Engineer: The target is the DNA binding domain protein of a bacterial 6-O-methylguanine DNA methyltransferase.

Target sequence: MAVDIASFRKDVYSIVASIPRGRVLSYGQVAWLTGHPTHCRLVGSVLHGAAESDGLPCHRVVNSAGRTVPGWQEQRRLLEAEGITFRPNGCVDMKKWQWKLE

Starting minibinder: SDFDEELELAKGLSPRKRRLALKLAREIWAEVKELIDMLENDPSLSDSERAHLEFDVEDMVILMKQLVDMYAAGKDYEDDDDQ

A model of the two together, with the target as the first chain:
Amino acid sequence: MAVDIASFRKDVYSIVASIPRGRVLSYGQVAWLTGHPTHCRLVGSVLHGAAESDGLPCHRVVNSAGRTVPGWQEQRRLLEAEGITFRPNGCVDMKKWQWKLE
Amino acid sequence: SDFDEELELAKGLSPRKRRLALKLAREIWAEVKELIDMLENDPSLSDSERAHLEFDVEDMVILMKQLVDMYAAGKDYEDDDDQ
Repeated sequence: MAVDIASFRKDVYSIVASIPRGRVLSYGQVAWLTGHPTHCRLVGSVLHGAAESDGLPCHRVVNSAGRTVPGWQEQRRLLEAEGITFRPNGCVDMKKWQWKLE
Repeated sequence: SDFDEELELAKGLSPRKRRLALKLAREIWAEVKELIDMLENDPSLSDSERAHLEFDVEDMVILMKQLVDMYAAGKDYEDDDDQ
């Protein structure tokens, strides 16, 4: 792993904090925006450590299929409260709700 | 009109950026293979750890496919000039 963790964490937090209500990003998109596009698993680790106490909208990050984090049952309810719809397979409808920056 | 817009998006990738997309896809694939090996061969994984690894593999395969698609979209223009 060839990244400065403190700098990477700050970038991830900034990106996630900027996700608008009613939109989602994937871990890969967040990694891409940090300039470390192959570090999507590290994004997951950083967001797990961010914890709910920081007030970050971590629920707005899903995997590239639109799947919510295993074991985090409230994530779907938080997203639905923002108006986000899910496909029958249980994934966010990424074509509708993925944030298209710029 | 929609066709013209799609062509403009494809032309937005320089040959250098297309080669970068392929390099990144290969790096992601190398990590995916490591995760699949863990899923297949590590008996100490808990159910939760297994579910998270499967979640990660699903994510990374899609990302890799997207990067390969970016490379393939530009391959029809291999003789194009650098931007």

Analyst: Every structure and outcome here is a computed prediction, not a measurement.

Engineer: What does Glu58→Asp do to the starting binder?

Analyst: Glu58 hydrogen-bonds to target Asn63, rests against Ala65 and forms a salt bridge with Arg67. The mutant is far inferior by the score and has no reliable docked structure. Aspartate keeps the charge but is one carbon shorter, so reach probably matters.

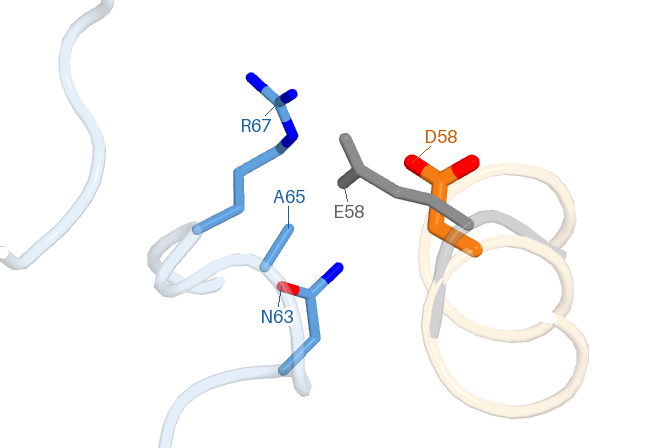
Glu58→Asp beside target Asn63, Ala65 and Arg67, with the old side chain gray, the new one orange and target residues blue. Each close-up shows one of several predicted models, with close polar atoms joined by dashes; a bond that most other predictions lack is treated as absent in the text.

Engineer: What about Leu24→His with Glu58→Ala?

Analyst: Leu24 lies against target Trp32 and Thr38, while Glu58 pairs with target Arg67. The predicted loss is large, and the binder's placement is again uncertain. Alanine cannot form the salt bridge and histidine is more polar than leucine, so either could be responsible.

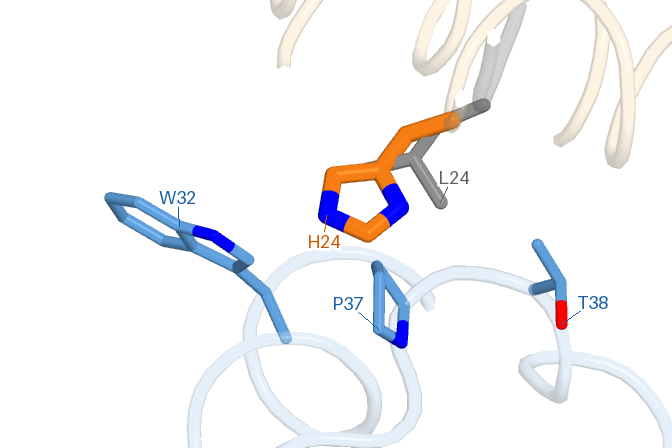
Leu24→His near target Trp32, Pro37 and Thr38.

Engineer: And Asp2→Glu with Ser48→Glu?

Analyst: Neither original residue makes lasting contact with the target. The mutant is level by the score, so the starting design remains the baseline. Neither glutamate engages the target, which probably explains the tolerance.

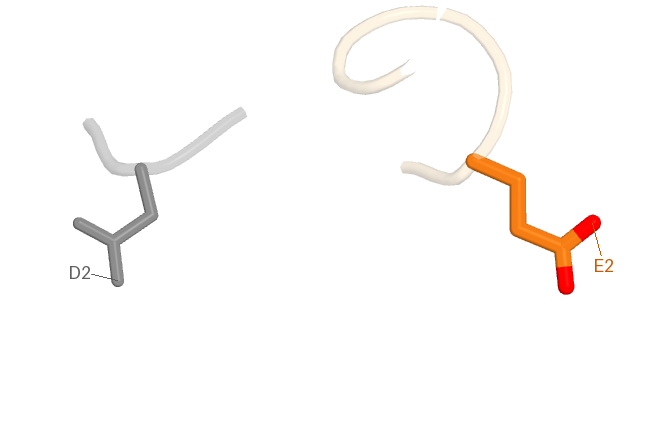
Asp2→Glu, with the old binder overlaid on the new pose and no target residue close enough to draw.

Engineer: How do Leu63→Thr and Leu67→Ile fare in the third helix?

Analyst: Leu63 only grazes target Gly28 and Pro37, and Leu67 leans on target Trp32. The pair outperforms in silico and becomes the baseline. Thr63 sits against Gly28 and hydrogen-bonds to target Ser64, while Ile67 keeps the Trp32 contact. The new hydroxyl may help, but neither substitution is tested alone.

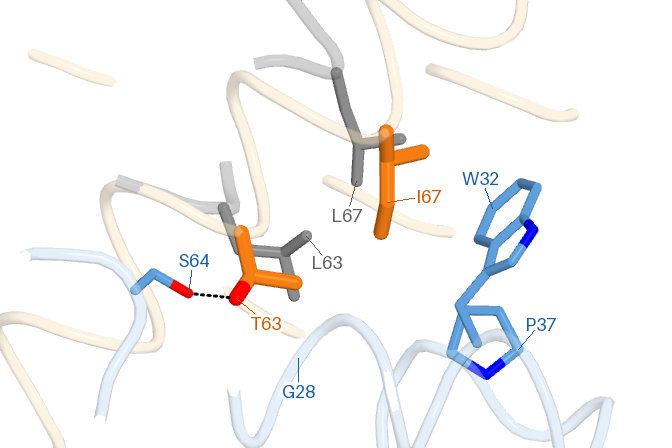
Leu63→Thr and Leu67→Ile among target Gly28, Trp32, Pro37 and Ser64.

Engineer: What follows from Gln66→Phe on that baseline?

Analyst: Gln66 just brushes target Ser26 and Ser64. The substitution is expected to enhance affinity and is carried forward. Phe66 packs against target Gln29 and Trp32. Binder Ile67 also gains target Pro37, and binder Tyr77 meets Trp32 and hydrogen-bonds to its backbone. The ring plausibly completes a hydrophobic cluster around that tryptophan.

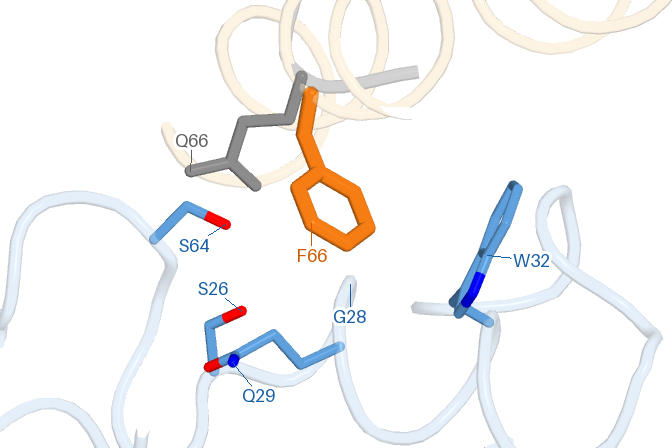
Gln66→Phe with target Ser26, Gly28, Gln29, Trp32 and Ser64.

Engineer: What happens with Ile62→Thr?

Analyst: Ile62 covers Ser64 and Ala65 in a target loop. The mutant underperforms in silico. Threonine retains Ser64 but loses Ala65, suggesting that a smaller, more polar side chain covers this loop less well.

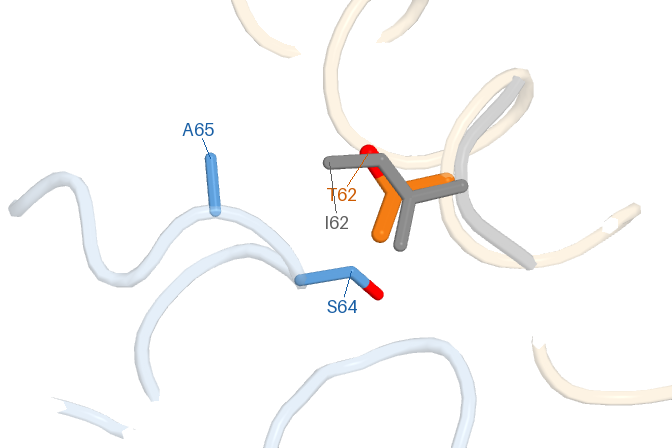
Ile62→Thr beside target Ser64 and Ala65.

Engineer: And Tyr77→Arg, in the binder's tail?

Analyst: Tyr77 bonds to the backbone of target Trp32 and lies against Trp32, Gly35 and Pro37. Predicted affinity is about unchanged, and the baseline stays. Arginine only skims target Trp32 and Leu33, so the tyrosine's contacts appear dispensable.

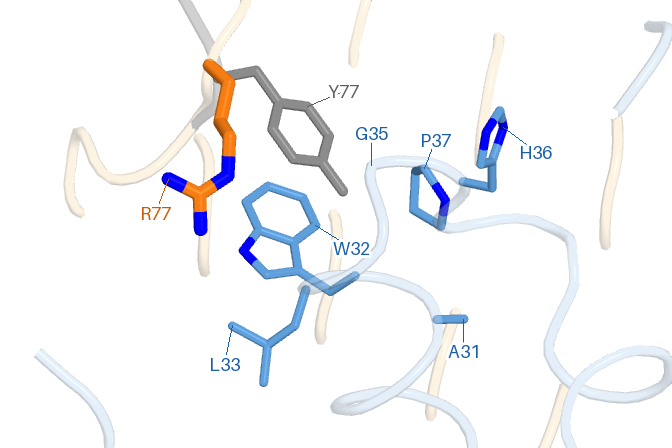
Tyr77→Arg near target Trp32, Leu33, Gly35 and Pro37.

Engineer: How does Asp59→Leu compare?

Analyst: Asp59 touches target Asn63 and hydrogen-bonds to both the backbone and side chain of Ser64. This is a large predicted loss, with no dependable binding arrangement. Leucine has a similar branched shape but cannot accept those hydrogen bonds, which is the likely problem.

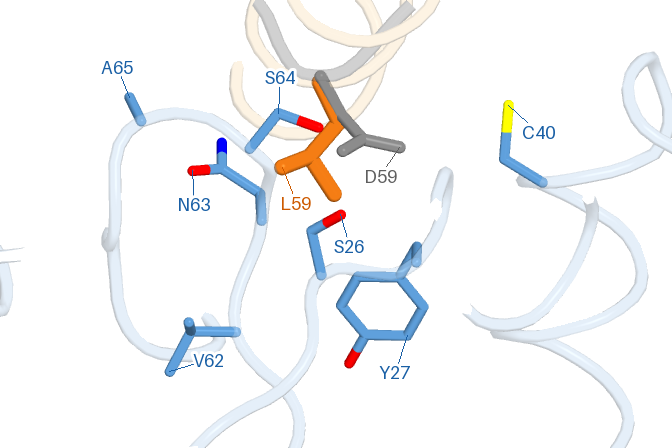
Asp59→Leu overlaid on the earlier design's pose, near target Tyr27, Asn63 and Ser64.

Engineer: What about Phe55→Ile?

Analyst: Phe55 nestles among target Tyr27, Asn63, Arg67, Thr68, Val69 and Pro70, with a backbone hydrogen bond to Asn63. The mutant is far inferior by the score and cannot be placed with confidence. Isoleucine is hydrophobic too, but probably cannot fill the site as a broad, flat ring does.

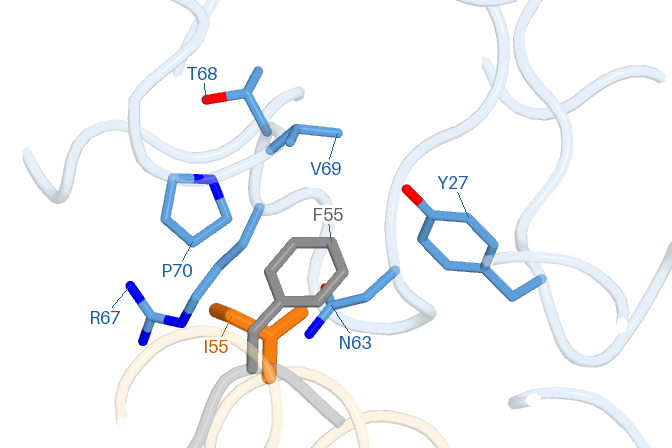
Phe55→Ile among target Tyr27, Asn63, Arg67, Thr68, Val69 and Pro70.

Engineer: And Phe66→Leu?

Analyst: Phe66 rests on target Gln29 and Trp32. The substitution is expected to reduce affinity sharply. Leu66 holds no stable contact, binder Tyr77 loses Trp32, and binder Thr63 loses a contact with target Cys40. Hydrophobicity alone seems insufficient, and the ring may also support neighboring contacts.

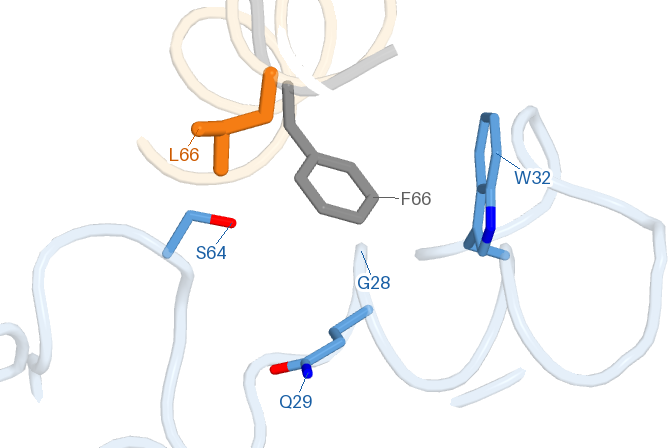
Phe66→Leu with target Gly28, Gln29, Trp32 and Ser64.

Engineer: What comes of Lys75→Tyr with Tyr77→Met?

Analyst: Lys75 forms a salt bridge with target Glu102, and Tyr77 lies over the target's Trp32 patch. The mutant roughly ties in silico and is not kept. Tyr75 only grazes Trp32, while Met77 preserves the packing without the hydrogen bond. The tail's polar contacts appear to contribute little.

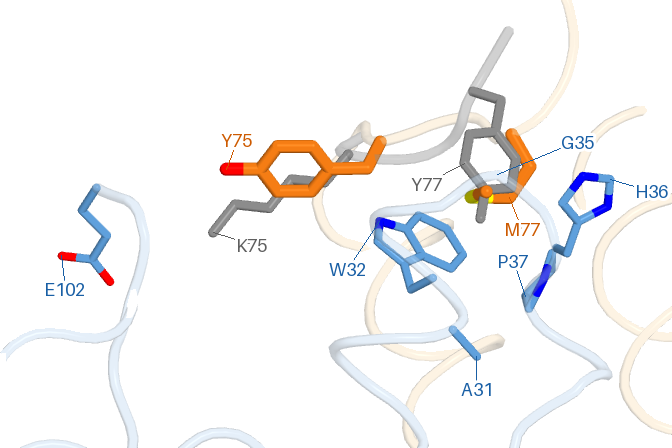
Tyr77→Met and Lys75→Tyr near target Trp32, Gly35, Pro37 and Glu102.

Engineer: How does Phe55→Arg fare?

Analyst: Phe55 occupies the site between target Tyr27 and the loop running to Pro70. The predicted loss is large, and no trustworthy pose emerges. Arginine would bring positive charge near target Arg67 and, like isoleucine, lacks the aromatic ring this site seems to favor.

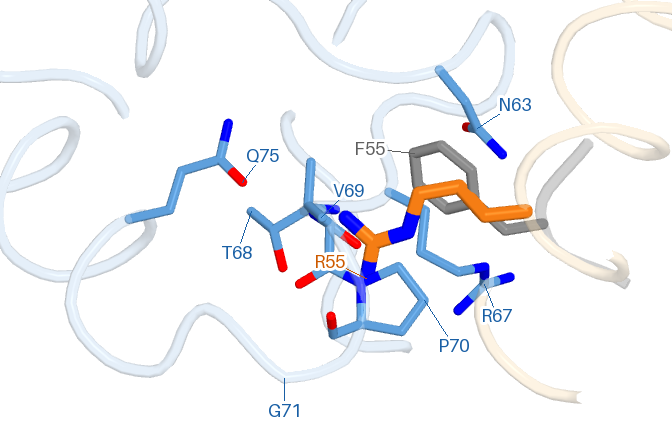
Phe55→Arg overlaid on the earlier design's pose, near target Asn63, Arg67, Val69 and Pro70.

Engineer: What about Ile62→Asp with Met70→Phe?

Analyst: Ile62 spans target Ser64 and Ala65, and Met70 touches target Trp32. The pair is inferior by the score. Asp62 hydrogen-bonds to Ser64 but gives up Ala65, while Phe70 stays on Trp32. Binder Asp59 loses its bond to the Ser64 side chain and picks up target Tyr27 and Gly28. The aspartates may compete for Ser64, though Phe70 could share the blame.

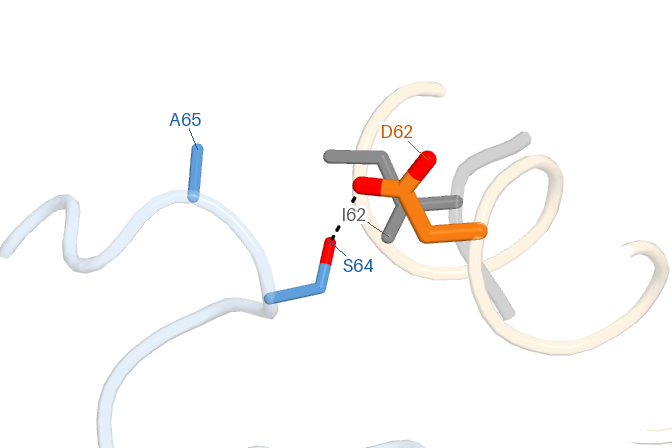
Ile62→Asp beside target Ser64 and Ala65.

Engineer: And Phe66→Trp with Tyr71→Arg?

Analyst: Both original residues contact target Trp32, and Phe66 also meets target Gln29. The mutant underperforms in silico. Trp66 keeps both partners, but Arg71 disengages and binder Ile67 loses target Pro37. Either the bulkier ring or the missing tyrosine could unsettle the cluster.

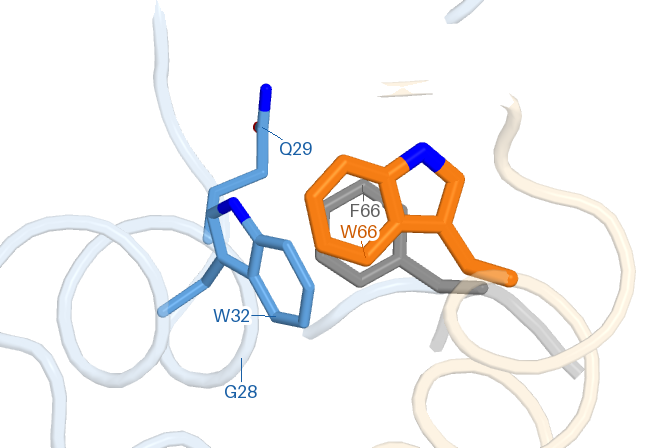
Phe66→Trp with target Gly28, Gln29 and Trp32.

Engineer: What do Ala51→Asp and Ile67→Ala do together?

Analyst: Ala51 touches target Pro70, and Ile67 sits against target Trp32 and Pro37. They are expected to reduce affinity greatly when replaced this way. Asp51 still meets Pro70, but Ala67 scarcely reaches Trp32, and binder Leu24 and Glu27 lose target Thr38. Lost hydrophobic bulk is a plausible cause, although the added charge may also matter.

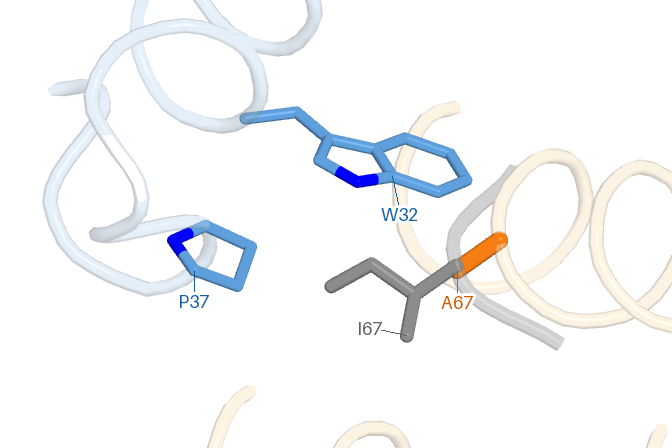
Ile67→Ala beside target Trp32 and Pro37.

Engineer: How about Glu31→Trp with Ile62→Val?

Analyst: Glu31 forms a salt bridge with target Arg41, and Ile62 covers target Ser64 and Ala65. This mutant is far inferior by the score. Trp31 finds no lasting partner, Val62 keeps only Ser64, and binder Ile67 and Tyr71 lose target Trp32. The missing charge pair and reduced loop coverage may both contribute.

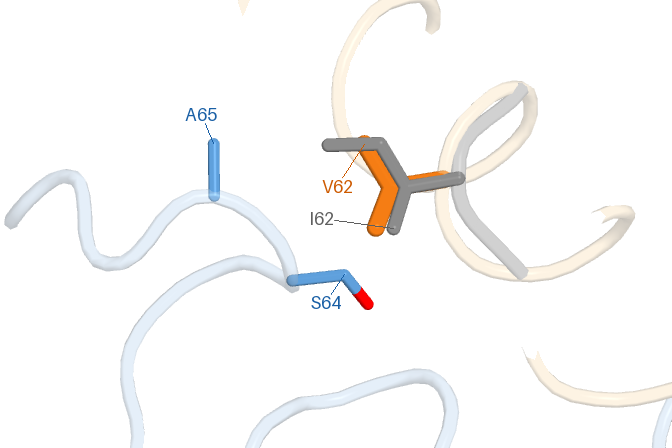
Ile62→Val beside target Ser64 and Ala65.

Engineer: What does Ile67→Phe do alone?

Analyst: Ile67 fits against target Trp32 and Pro37. The mutant underperforms by a wide margin in silico. Phe67 reaches both, yet binder Phe66 loses target Gln29, and binder Glu27 and Thr63 lose target Thr38 and Cys40, respectively. Binder Met60 meets Cys40 instead. The larger ring probably shifts how the helices sit.

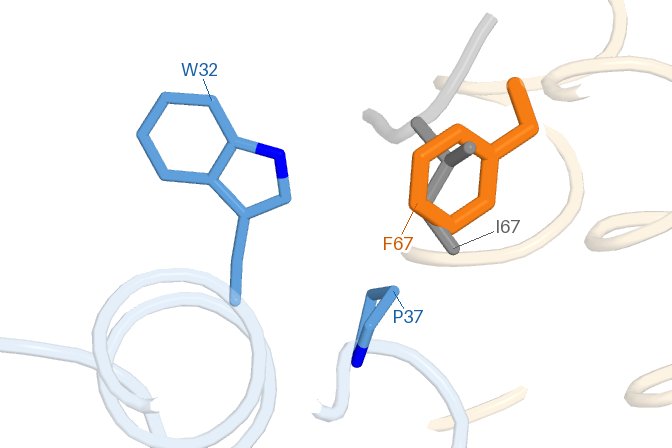
Ile67→Phe beside target Trp32 and Pro37.

Engineer: And Glu6→Val, in the first helix?

Analyst: Glu6 has no persistent contact with the target. The substitution is a predicted gain and joins the baseline. Val6 has none either, so the contacts do not explain the result.

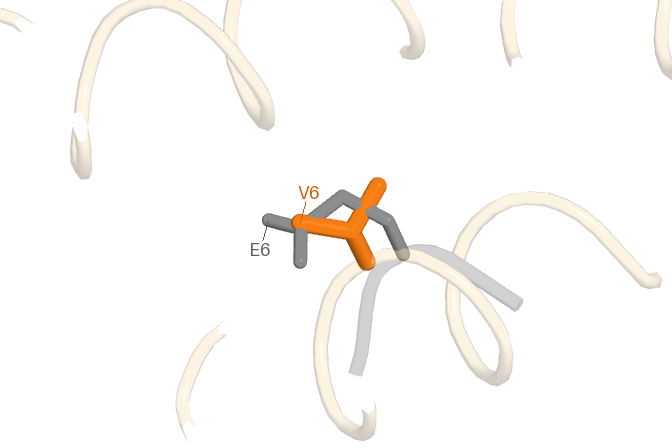
Glu6→Val, with no target residue close enough to draw.

Engineer: What happens with Glu31→Ala and Phe66→His?

Analyst: Glu31 pairs with target Arg41, and Phe66 lies on target Gln29 and Trp32. The combination is a predicted loss. Neither new residue holds the target steadily, and binder Ile67 loses target Pro37. Removing the salt bridge or introducing a smaller, more polar ring could each account for it.

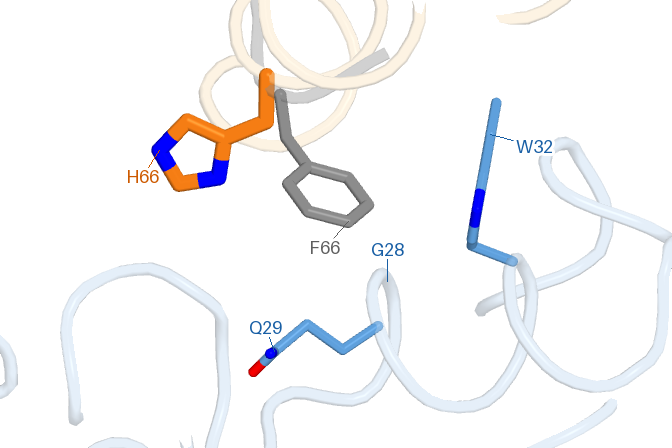
Phe66→His with target Gly28, Gln29 and Trp32.

Engineer: Which design comes out best overall?

Analyst: The baseline carrying Glu6→Val, Leu63→Thr, Gln66→Phe and Leu67→Ile. It is far superior to the start by the score, and its interface is predicted with confidence.

Final sequence: SDFDEVLELAKGLSPRKRRLALKLAREIWAEVKELIDMLENDPSLSDSERAHLEFDVEDMVITMKFIVDMYAAGKDYEDDDDQ

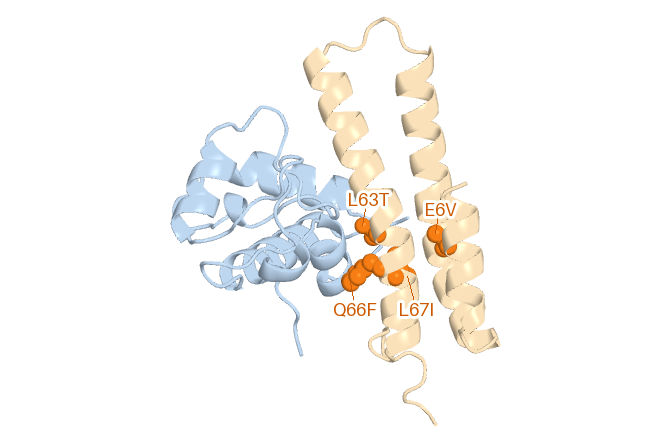
The whole final complex, with the target pale blue, the binder pale orange and side chains that differ from the start as orange spheres.

Engineer: What does this target want from a binder?

Analyst: The predictions favor an interface carried mainly by the binder's third helix. Against the target loop from Asn63 to Pro70, they favor an aromatic ring at binder position 55, glutamate's reach at 58, a hydrogen-bonding aspartate at 59 and isoleucine's nonpolar bulk at 62.

Around target Trp32, they favor phenylalanine at binder position 66 and a medium-sized aliphatic residue at 67, with isoleucine there accompanied by a small, polar threonine at 63. Binder Met70 and Tyr71 also flank that tryptophan, and binder Glu31 and Asp56 pair with target Arg41, though no mutant isolates their contributions.

The predictions argue against removing the ring at binder position 55 or 66, shortening the acid at 58, making 59 hydrophobic, making 62 smaller or polar, and putting a bulky ring at 67. Tail positions 75 and 77 appear more forgiving, even though they touch the target.